# Antibody variants against a NifU domain protein

The target was the NIF system FeS cluster assembly NifU C-terminal domain-containing protein.

Target sequence: MQKEQIETVLGKIRPALVRDGGNVELVGVKDGTVSVKLTGACAGCPMSTLTLKMGIEQILKKEIPEVKEVVAV

Starting antibody Fv, numbered sequentially along each chain: VH: QVQLQESGPGLVKPSETLSLTCTVSGFPILLAPGHWVRQAPGKGLEWLGVIPNPGKAYYNTPFTSRLTISVDTSKNQFSLKLSSVTAADTAVYYCARQGMDYYLHWGQGTLVTVSS VL: EIVLTQSPDFQSVTPKEKVTITCRASQSVGTKLHWYQQKPDQSPKLLIKHASTLHSGIPSRFSGSGSGTDFTLTINSLEAEDAATYYCQQLTSSVVTFGQGTKLEIK

In silico complex, binder last:
């Protein structure tokens, strides 16, 4: 599992996040766990943050089978 | 570019179920909560509910017994079912997605008329 | 539930006049209040986000102010195309509420 594969997939969704005033940054990859940092104006809404984390995880797992989970740091 | 489009029957008989689908293009619906809002002719906006991922919907209190909102992530769609409709449910129905900064991105709306 | 109350419900206005619409929240929403314009047979269009930030593509004659419970939308030199209904909106704790609307008509 390569950081480049993960970054490519994140790059497909990043434009939509940036348009809404947010972003996602890849922090690290270890043992199938992908760590990301979510930034944006909506930091105070847990439902939006959970939806983003869960959605990114599902997209990454579909594109990169080795991904086990995504955590927000 | 992101688009939301409502689809479904424009005419529903009283006591039946109103069913609408919101198709989202240009944005993965997995990344944002989906909302439904309606507007009766000549009236204001009425929020119906929201479905975030992972899929547990929250409903405006008057609708909790009649409303179901669901998501189909494989089709990038979310849907509304409103049971036991009456003429009072005649309205333009809008789907919307929630932005990260809490305002809504709206579809074009679809008129649903409840009539015999 | 947070109730948003707009004032006035209706106003008939002359072009080039300054128009002020208010929105009062029943409890504080901080700056998480947004303004929409809705013309007949159209979906609402975002004008102002977070109380005072002008949305992209919106003319500079529109402005917003306020925080907490009292918010104002201002149109500094009304144009004919500004005839519409205006709504304030908040979203806190996963619940959306709208003001009842303010309809502006041109004399």
């Amino acid at each position: 599992m390569q950081k480049e594969q993960i970054e490519t997939v994140l790059g497909k969704i990043r434009p939509a996040l940036v348009r809404d005033g947010g972003n996602v940054e890849l922090v690290g990859v270890k043992d199938g766990t992908v760590s990301v940092k979510l930034t944006g104006a909506c930091a105070g809404c847990p439902m939006s943050t959970l939806t983003l984390k869960m959605g990114i995880e599902q997209i990454l797992k579909k594109e990169i089978p080795e991904v086990k989970e995504v955590v927000a740091v | 570019q992101v688009q939301l489009q409502e689809s479904g029957p424009g005419l529903v008989k009283p006591s039946e179920t109103l069913s609408l689908t919101c198709t989202v293009s240009g944005f993965p619906i997995l990344l944002a909560p989906g909302h439904w809002v309606r507007q009766a002719p000549g009236k204001g906006l009425e929020w119906l509910g929201v479905i975030p991922n992972p899929g547990k919907a929250y409903y405006n209190t008057p609708f909790t017994s009649r409303l179901t909102i669901s998501v189909d992530t494989s089709k990038n769609q979310f849907s509304l079912k409103l049971s036991s409709v009456t003429a009072a449910d005649t309205a333009v129905y809008y789907c919307a997605r929630q932005g990260m900064d809490y305002y809504l991105h709206w579809g074009q709306g679809t008129l649903v008329t409840v009539s015999s | 539930e947070i109730v948003l109350t707009q004032s006035p419900d209706f106003q008939s206005v002359t072009p080039k006049e300054k128009v002020t619409i208010t929105c009062r929240a029943s409890q504080s929403v901080g700056t998480k209040l947004h303004w929409y314009q809705q013309k007949p047979d159209q979906s609402p269009k975002l004008l102002i986000k977070h109380a005072s930030t002008l949305h992209s593509g919106i003319p500079s004659r529109f402005s917003g102010s306020g925080s907490g419970t009292d918010f104002t939308l201002t149109i500094n030199s009304l144009e004919a195309e500004d005839a519409a209904t205006y709504y304030c909106q908040q979203l806190t704790s996963s619940v959306v509420t709208f003001g009842q609307g303010t309809k502006l008509e041109i004399k």

Every structure and binding outcome here was predicted by computer, and none was measured.

## Heavy leucine 30 to valine and leucine 31 to glycine

In summary, these swaps were a predicted setback. Heavy Leu30 had rested against the target's Gln58 and Ile59, and heavy Leu31 against its Ile13, Leu52, Gly55 and Ile59. With both shortened, the antibody could not be placed reliably. Losing cover over that greasy helical patch was a likely cause, and the starting design remained the current lead.

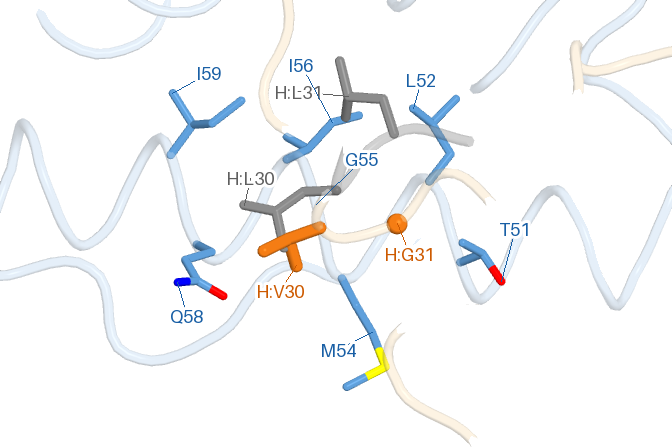
Heavy leucine 30 to valine and leucine 31 to glycine, old side chains gray and new ones orange, with target residues including Leu52 and Ile59 in blue. In every panel, a dashed line is a polar contact in that particular model; some don't hold up in repeat predictions, and the text doesn't count them.

## Heavy proline 33 to tyrosine

Predicted binding deteriorated versus the current lead. The compact proline had nestled against the target's Met47 and Thr51, whereas the tyrosine variant had no dependable binding position. There was probably too little room beside that helix for a large aromatic ring.

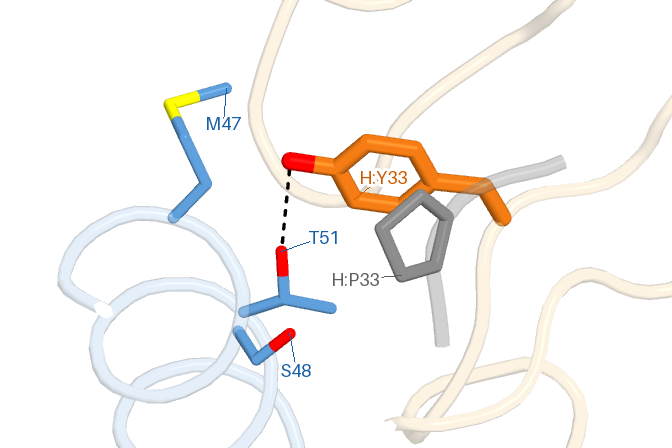
Heavy proline 33 to tyrosine, with target Met47, Ser48 and Thr51.

## Light histidine 50 to phenylalanine

As for this swap, modelled binding was essentially unaffected. Neither ring made lasting contact with the target, so the extra hydrophobicity presumably had nothing to act on. Histidine stayed.

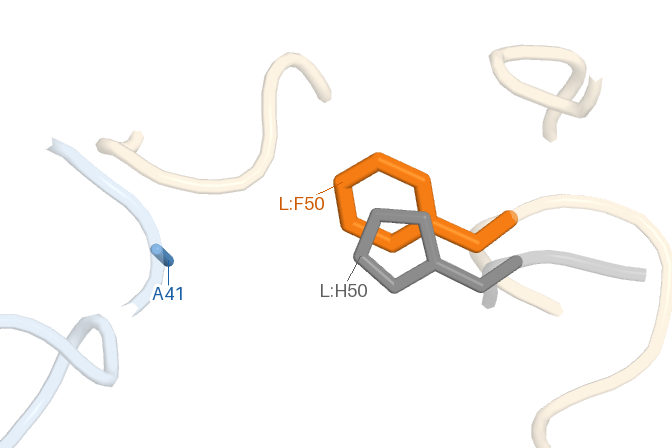
Light histidine 50 to phenylalanine, with target Ala41.

## Heavy methionine 100 to phenylalanine and light serine 94 to methionine

Applied together, these swaps were predicted to be neutral. Heavy Phe100 kept methionine's contacts with the target's Asp20, Cys42 and Leu52 and also reached its Leu17, Gly22 and Ala41. Light residue 94 lay against target Met47 either way. The broader contact brought no clear advantage, and neither swap was kept.

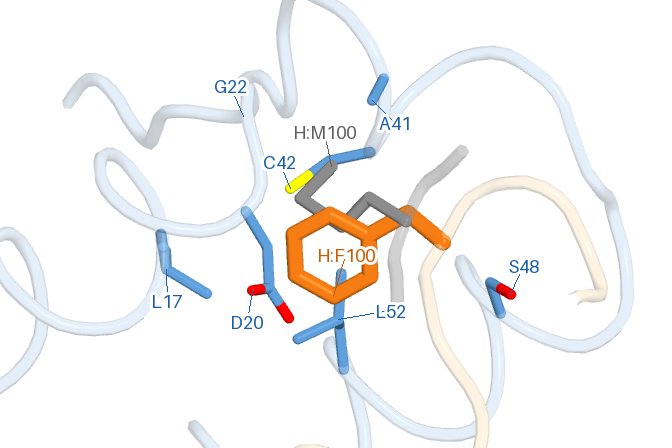
Heavy methionine 100 to phenylalanine, with target Leu17, Asp20, Cys42 and Leu52.

## Heavy leucine 30 to tyrosine and tyrosine 102 to tryptophan

After these swaps, the complex was expected to form about as readily as before. Heavy residue 30 traded the target's Gln58 and Ile59 for Gly55. Heavy Trp102 lost tyrosine's hydrogen bonds to the backbone of target Gly44 and Cys45, but lay against those residues and Pro46. New packing may have offset the lost bonds. The current lead stood.

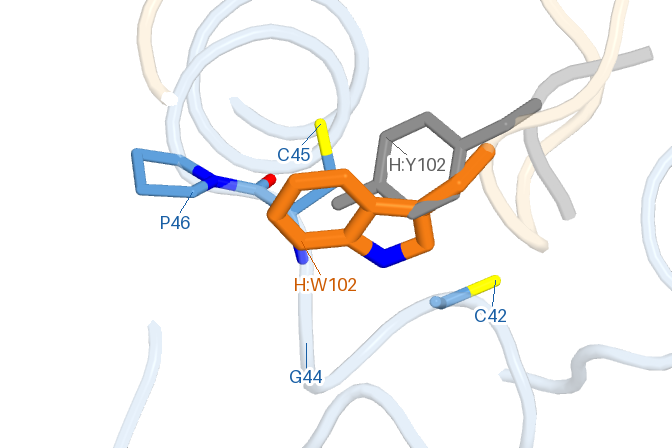
Heavy tyrosine 102 to tryptophan, with target Gly44, Cys45 and Pro46.

## Heavy phenylalanine 27 to alanine and alanine 32 to threonine

The prediction suggested lower affinity than before. Heavy Phe27 had covered target Ala16, while heavy Ala32 only grazed target Thr51. The variant gave no trustworthy arrangement with the target. Removing the ring or crowding position 32 could each explain that, and both swaps were dropped.

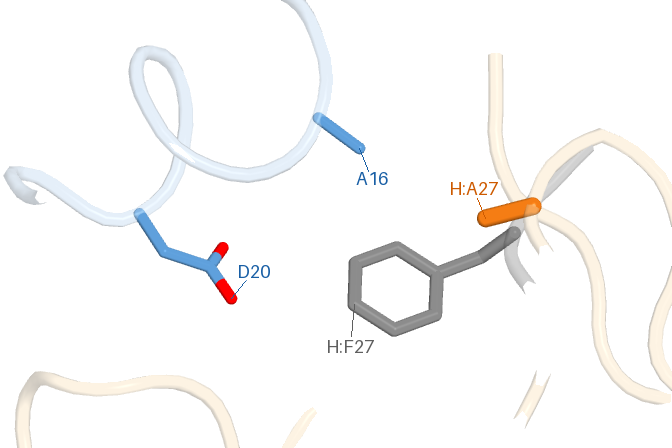
Heavy phenylalanine 27 to alanine, overlaid on the earlier design's pose, with target Ala16 and Asp20.

## Heavy proline 54 to threonine

The computed verdict was a neutral change. Threonine leaned on target Met54 as proline had. Nearby, heavy Leu30 picked up target Gly55, and heavy Asn53 gained a hydrogen bond to the backbone of target Thr51. Those additions made no clear difference, and proline stayed.

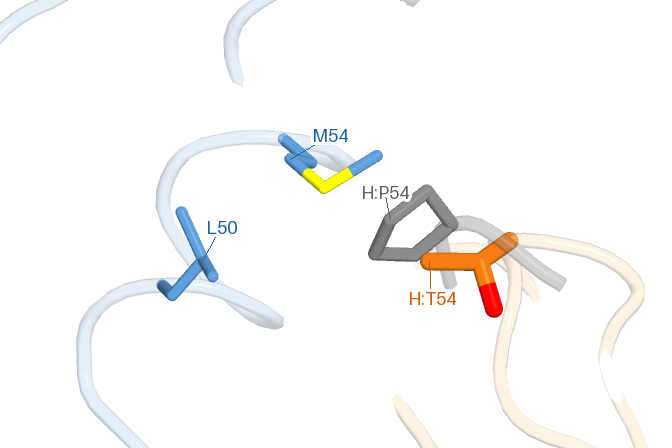
Heavy proline 54 to threonine, with target Leu50 and Met54.

## Heavy histidine 105 to threonine and light serine 94 to methionine

Predicted binding held steady versus the current lead. Heavy His105 had only brushed target Asp20, and threonine made no consistent contact, so there was probably little to lose. Light Met94 again met target Met47 just as serine did. Neither swap was carried forward.

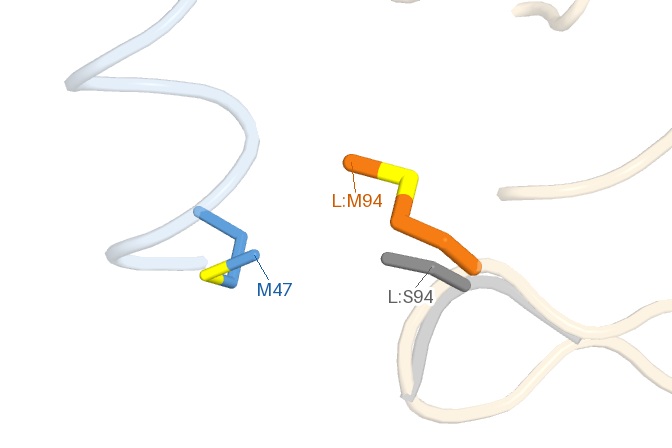
Light serine 94 to methionine, with target Met47 and the old binder overlaid on the new pose.

## Heavy methionine 100 to glutamate and light serine 94 to glycine

With this pair, modelled binding suffered. Heavy Met100 had touched the target's Asp20, Cys42 and Leu52, and light Ser94 its Met47, but the variant's placement was uncertain. Glutamate may have been repelled by the like charge of target Asp20, although losing the serine could also have mattered.

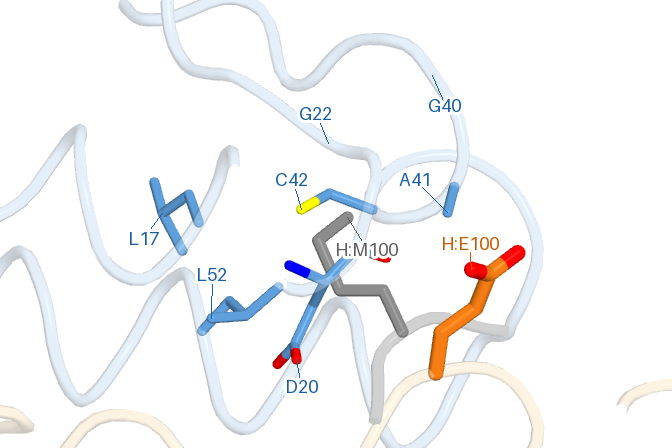
Heavy methionine 100 to glutamate, with target Asp20, Cys42 and Leu52.

## Heavy phenylalanine 27 to tyrosine and leucine 31 to phenylalanine

These swaps were predicted to be detrimental. Heavy Phe27 had sat on target Ala16, and heavy Leu31 among the target's Ile13, Leu52, Gly55 and Ile59. No convincing complex emerged after both were enlarged. Phenylalanine may have been too bulky for the leucine's niche, or the added hydroxyl at 27 may have been poorly accommodated.

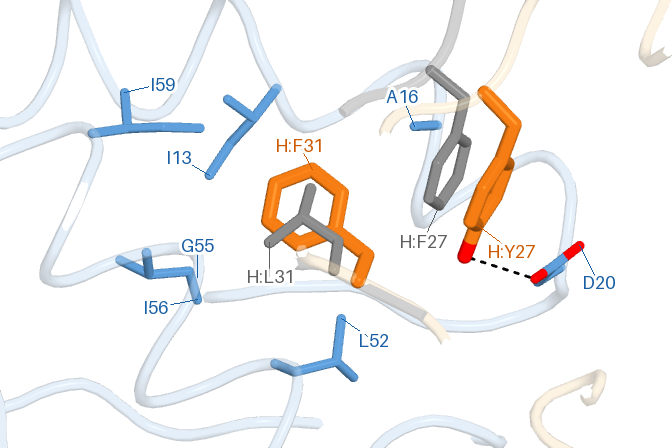
Heavy phenylalanine 27 to tyrosine and leucine 31 to phenylalanine, with target Ile13, Ala16, Leu52 and Ile59.

## Heavy proline 28 to lysine and leucine 30 to tyrosine

Upon these swaps, the complex was expected to form less readily. Heavy Pro28 had skimmed the target's Ile13 and Ile59, and heavy Leu30 had met its Gln58 and Ile59. The new contacts could not be assigned reliably. Because tyrosine at 30 had been tolerated in another pairing, suspicion fell on lysine, which replaced a loop-stiffening residue with a charge beside a hydrophobic surface.

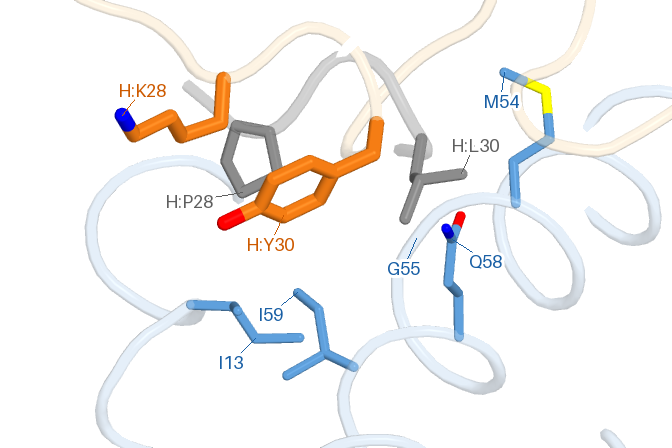
Heavy proline 28 to lysine and leucine 30 to tyrosine, with target Ile13, Gln58 and Ile59.

## Heavy glycine 34 to tryptophan and proline 54 to tyrosine

Modelling suggested higher affinity than before, and this variant became the current lead. Where proline had met only target Met54, heavy Tyr54 spread across the target's Leu50, Thr51 and Met54. Heavy Asn53 also gained a hydrogen bond to the backbone of target Thr51.

Heavy residue 34 had no persistent target contact before or after, though tryptophan might have supported the loops from within. The contributions of the two swaps could not be separated here.

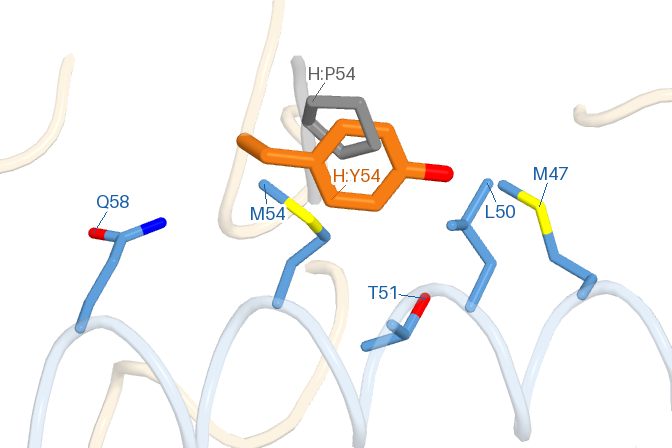
Heavy proline 54 to tyrosine, with target Leu50, Thr51 and Met54.

## Heavy asparagine 53 to histidine and glycine 99 to leucine

The result was a large predicted improvement, and both swaps joined the current lead. Heavy Gly99 had scarcely reached target Asp20, whereas leucine pressed against both Asp20 and Ala41. Heavy His53 gave up asparagine's packing and backbone hydrogen bond at target Thr51, only grazing that residue, Gly55 and Gln58.

Elsewhere, heavy Pro33 gained target Ser48 and heavy Pro52 gained target Met47. Heavy Met100 left the target's Cys42 and Leu52, and heavy Tyr102 stopped packing against its Cys45. Leucine may have filled a gap and helped the antibody settle differently, but neither swap was tested alone.

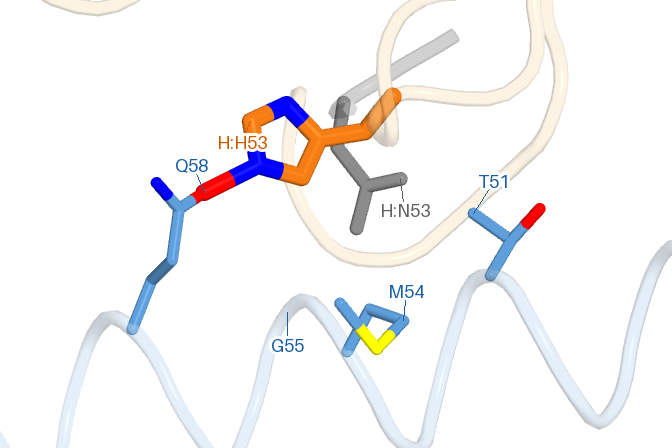
Heavy asparagine 53 to histidine, with target Thr51, Met54, Gly55 and Gln58.

## Heavy proline 52 to valine

Computed binding improved over the current lead, and valine was kept. It preserved the contact with target Met47 and added a hydrogen bond from its own backbone to target Thr51. Proline restricts the backbone and has no amide hydrogen to donate, so replacing it plausibly allowed that bond while retaining a small hydrophobic side chain.

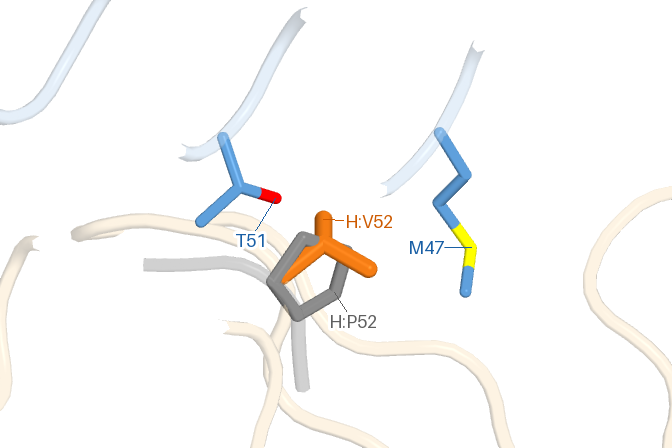
Heavy proline 52 to valine, with target Met47 and Thr51.

## Heavy tyrosine 54 to proline and light serine 93 to glycine

For this pair, predicted binding improved, and the variant became the current lead. Heavy Tyr54 had by then lost regular contact with the target, and the restored proline just brushed target Gln58. Light Gly93 came within glancing reach of target Met47, where serine had made no stable contact.

Heavy His53 gained target Leu50, and heavy Gln98 recovered a hydrogen bond to target Ser48 seen in the starting design. The benefit may therefore have come through loop shape, with either swap positioning other residues.

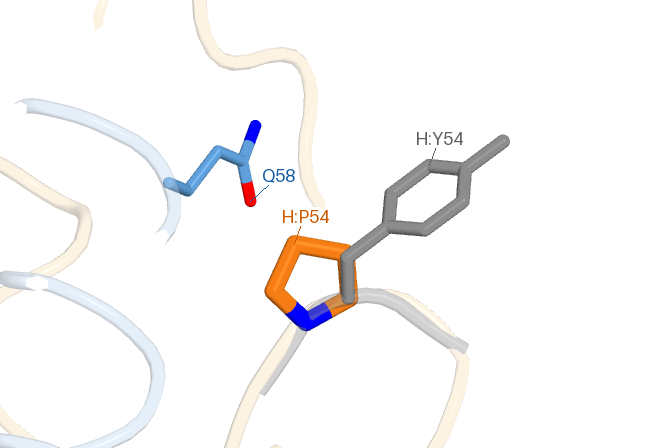
Heavy tyrosine 54 to proline, with target Gln58.

## Heavy arginine 97 to tyrosine and leucine 104 to aspartate

Applied to the current lead, these swaps were predicted to harm binding. The salt bridge from heavy Arg97 to target Asp20 became a hydrogen bond from tyrosine. Heavy Asp104 put a negative charge near that same aspartate, which leucine had only lightly touched. Both changes probably made the charge match worse. The heavy chain also lost the His53 contact with target Leu50 and the Gln98 bond to target Ser48.

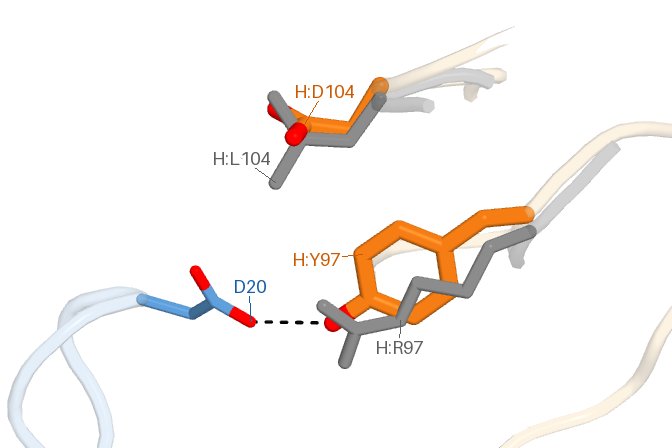
Heavy arginine 97 to tyrosine and leucine 104 to aspartate, with target Asp20.

## Heavy proline 33 to glutamate

After this swap, the complex was expected to form far less readily. Glutamate kept proline's contacts with the target's Met47, Ser48 and Thr51 and added hydrogen bonds to Ser48 and Thr51. Heavy His53 gained a bond to target Gln58 but left target Leu50, heavy Val50 left target Met47, and heavy Val52 lost its backbone bond to target Thr51.

The new hydrogen bonds probably could not repay the cost of burying a charge and disturbing the neighboring loop. As with tyrosine earlier, a larger side chain seemed ill suited here.

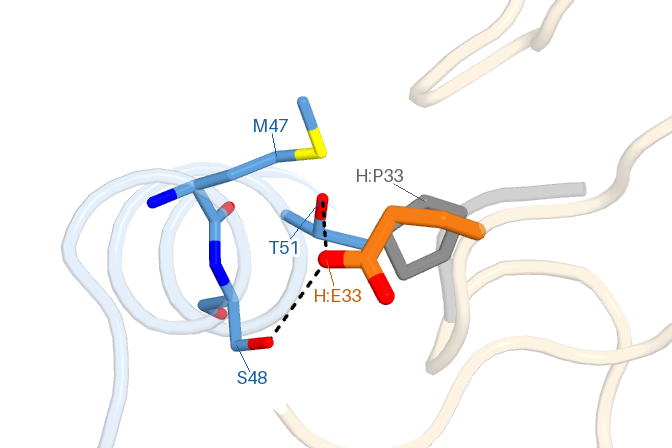
Heavy proline 33 to glutamate, with target Met47, Ser48 and Thr51.

## Heavy phenylalanine 27 to tyrosine and leucine 30 to threonine

The calculations suggested lower affinity than the current lead's. Heavy Tyr27 still covered target Ala16, but heavy Thr30 replaced leucine's packing against target Gln58 with faint contacts along that helix. Heavy His53 again left target Leu50, and heavy Gln98 lost its bond to target Ser48. The shorter, more polar threonine may have loosened the fit, though tyrosine could have contributed.

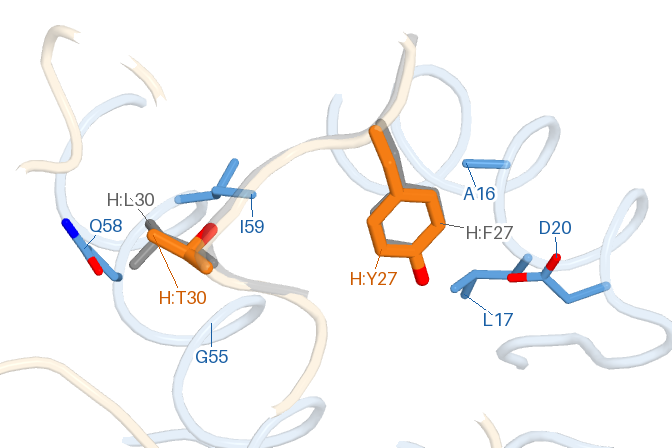
Heavy phenylalanine 27 to tyrosine and leucine 30 to threonine, with target Ala16, Gly55, Gln58 and Ile59.

## The best design and what the predictions favor

The best design carried heavy Trp34, Val52, His53 and Leu99 plus light Gly93, with heavy position 54 back at proline. Its predicted binding was far better than the starting design's, and its interface was modelled with confidence.

Final sequence: VH: QVQLQESGPGLVKPSETLSLTCTVSGFPILLAPWHWVRQAPGKGLEWLGVIVHPGKAYYNTPFTSRLTISVDTSKNQFSLKLSSVTAADTAVYYCARQLMDYYLHWGQGTLVTVSS VL: EIVLTQSPDFQSVTPKEKVTITCRASQSVGTKLHWYQQKPDQSPKLLIKHASTLHSGIPSRFSGSGSGTDFTLTINSLEAEDAATYYCQQLTGSVVTFGQGTKLEIK

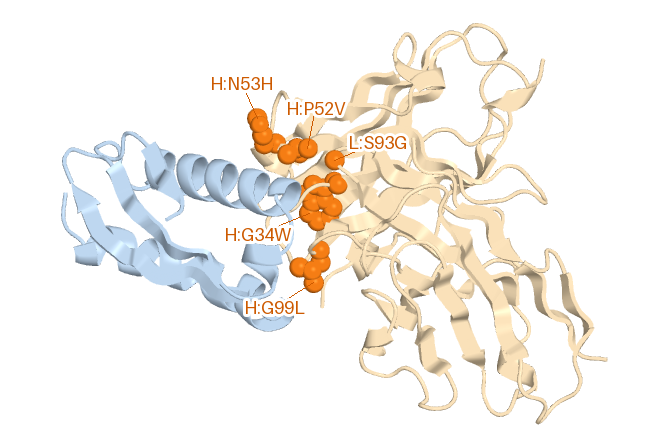
The whole final complex, target pale blue and binder pale orange, with side chains that differ from the start as orange spheres.

The predictions favor hydrophobic cover for the target's helices, mostly from the heavy chain. That means Phe27 on target Ala16, Leu30 on target Gln58, and Leu31 among the target's Ile13, Leu52, Gly55 and Ile59, although these positions were changed only in pairs.

Around the target's Met47 to Thr51, they favor compact side chains at heavy Pro33, Val50 and Val52, with the backbone at 52 free to hydrogen bond. In the best design, light Leu91 also met target Met47, heavy His53 lay on target Leu50 and Met54, and heavy Gln98 bonded to target Ser48. At target Asp20, the favored arrangement pairs a positive heavy Arg97 with packing from heavy Leu99, while heavy Met100 covers target Ala41 and Gly44.

The predictions argue against bulky or charged residues at heavy 33 and, less conclusively, against resizing heavy Leu31 or placing acidic residues near target Asp20. They also discourage adding hydrogen bonds at the expense of the surrounding fit.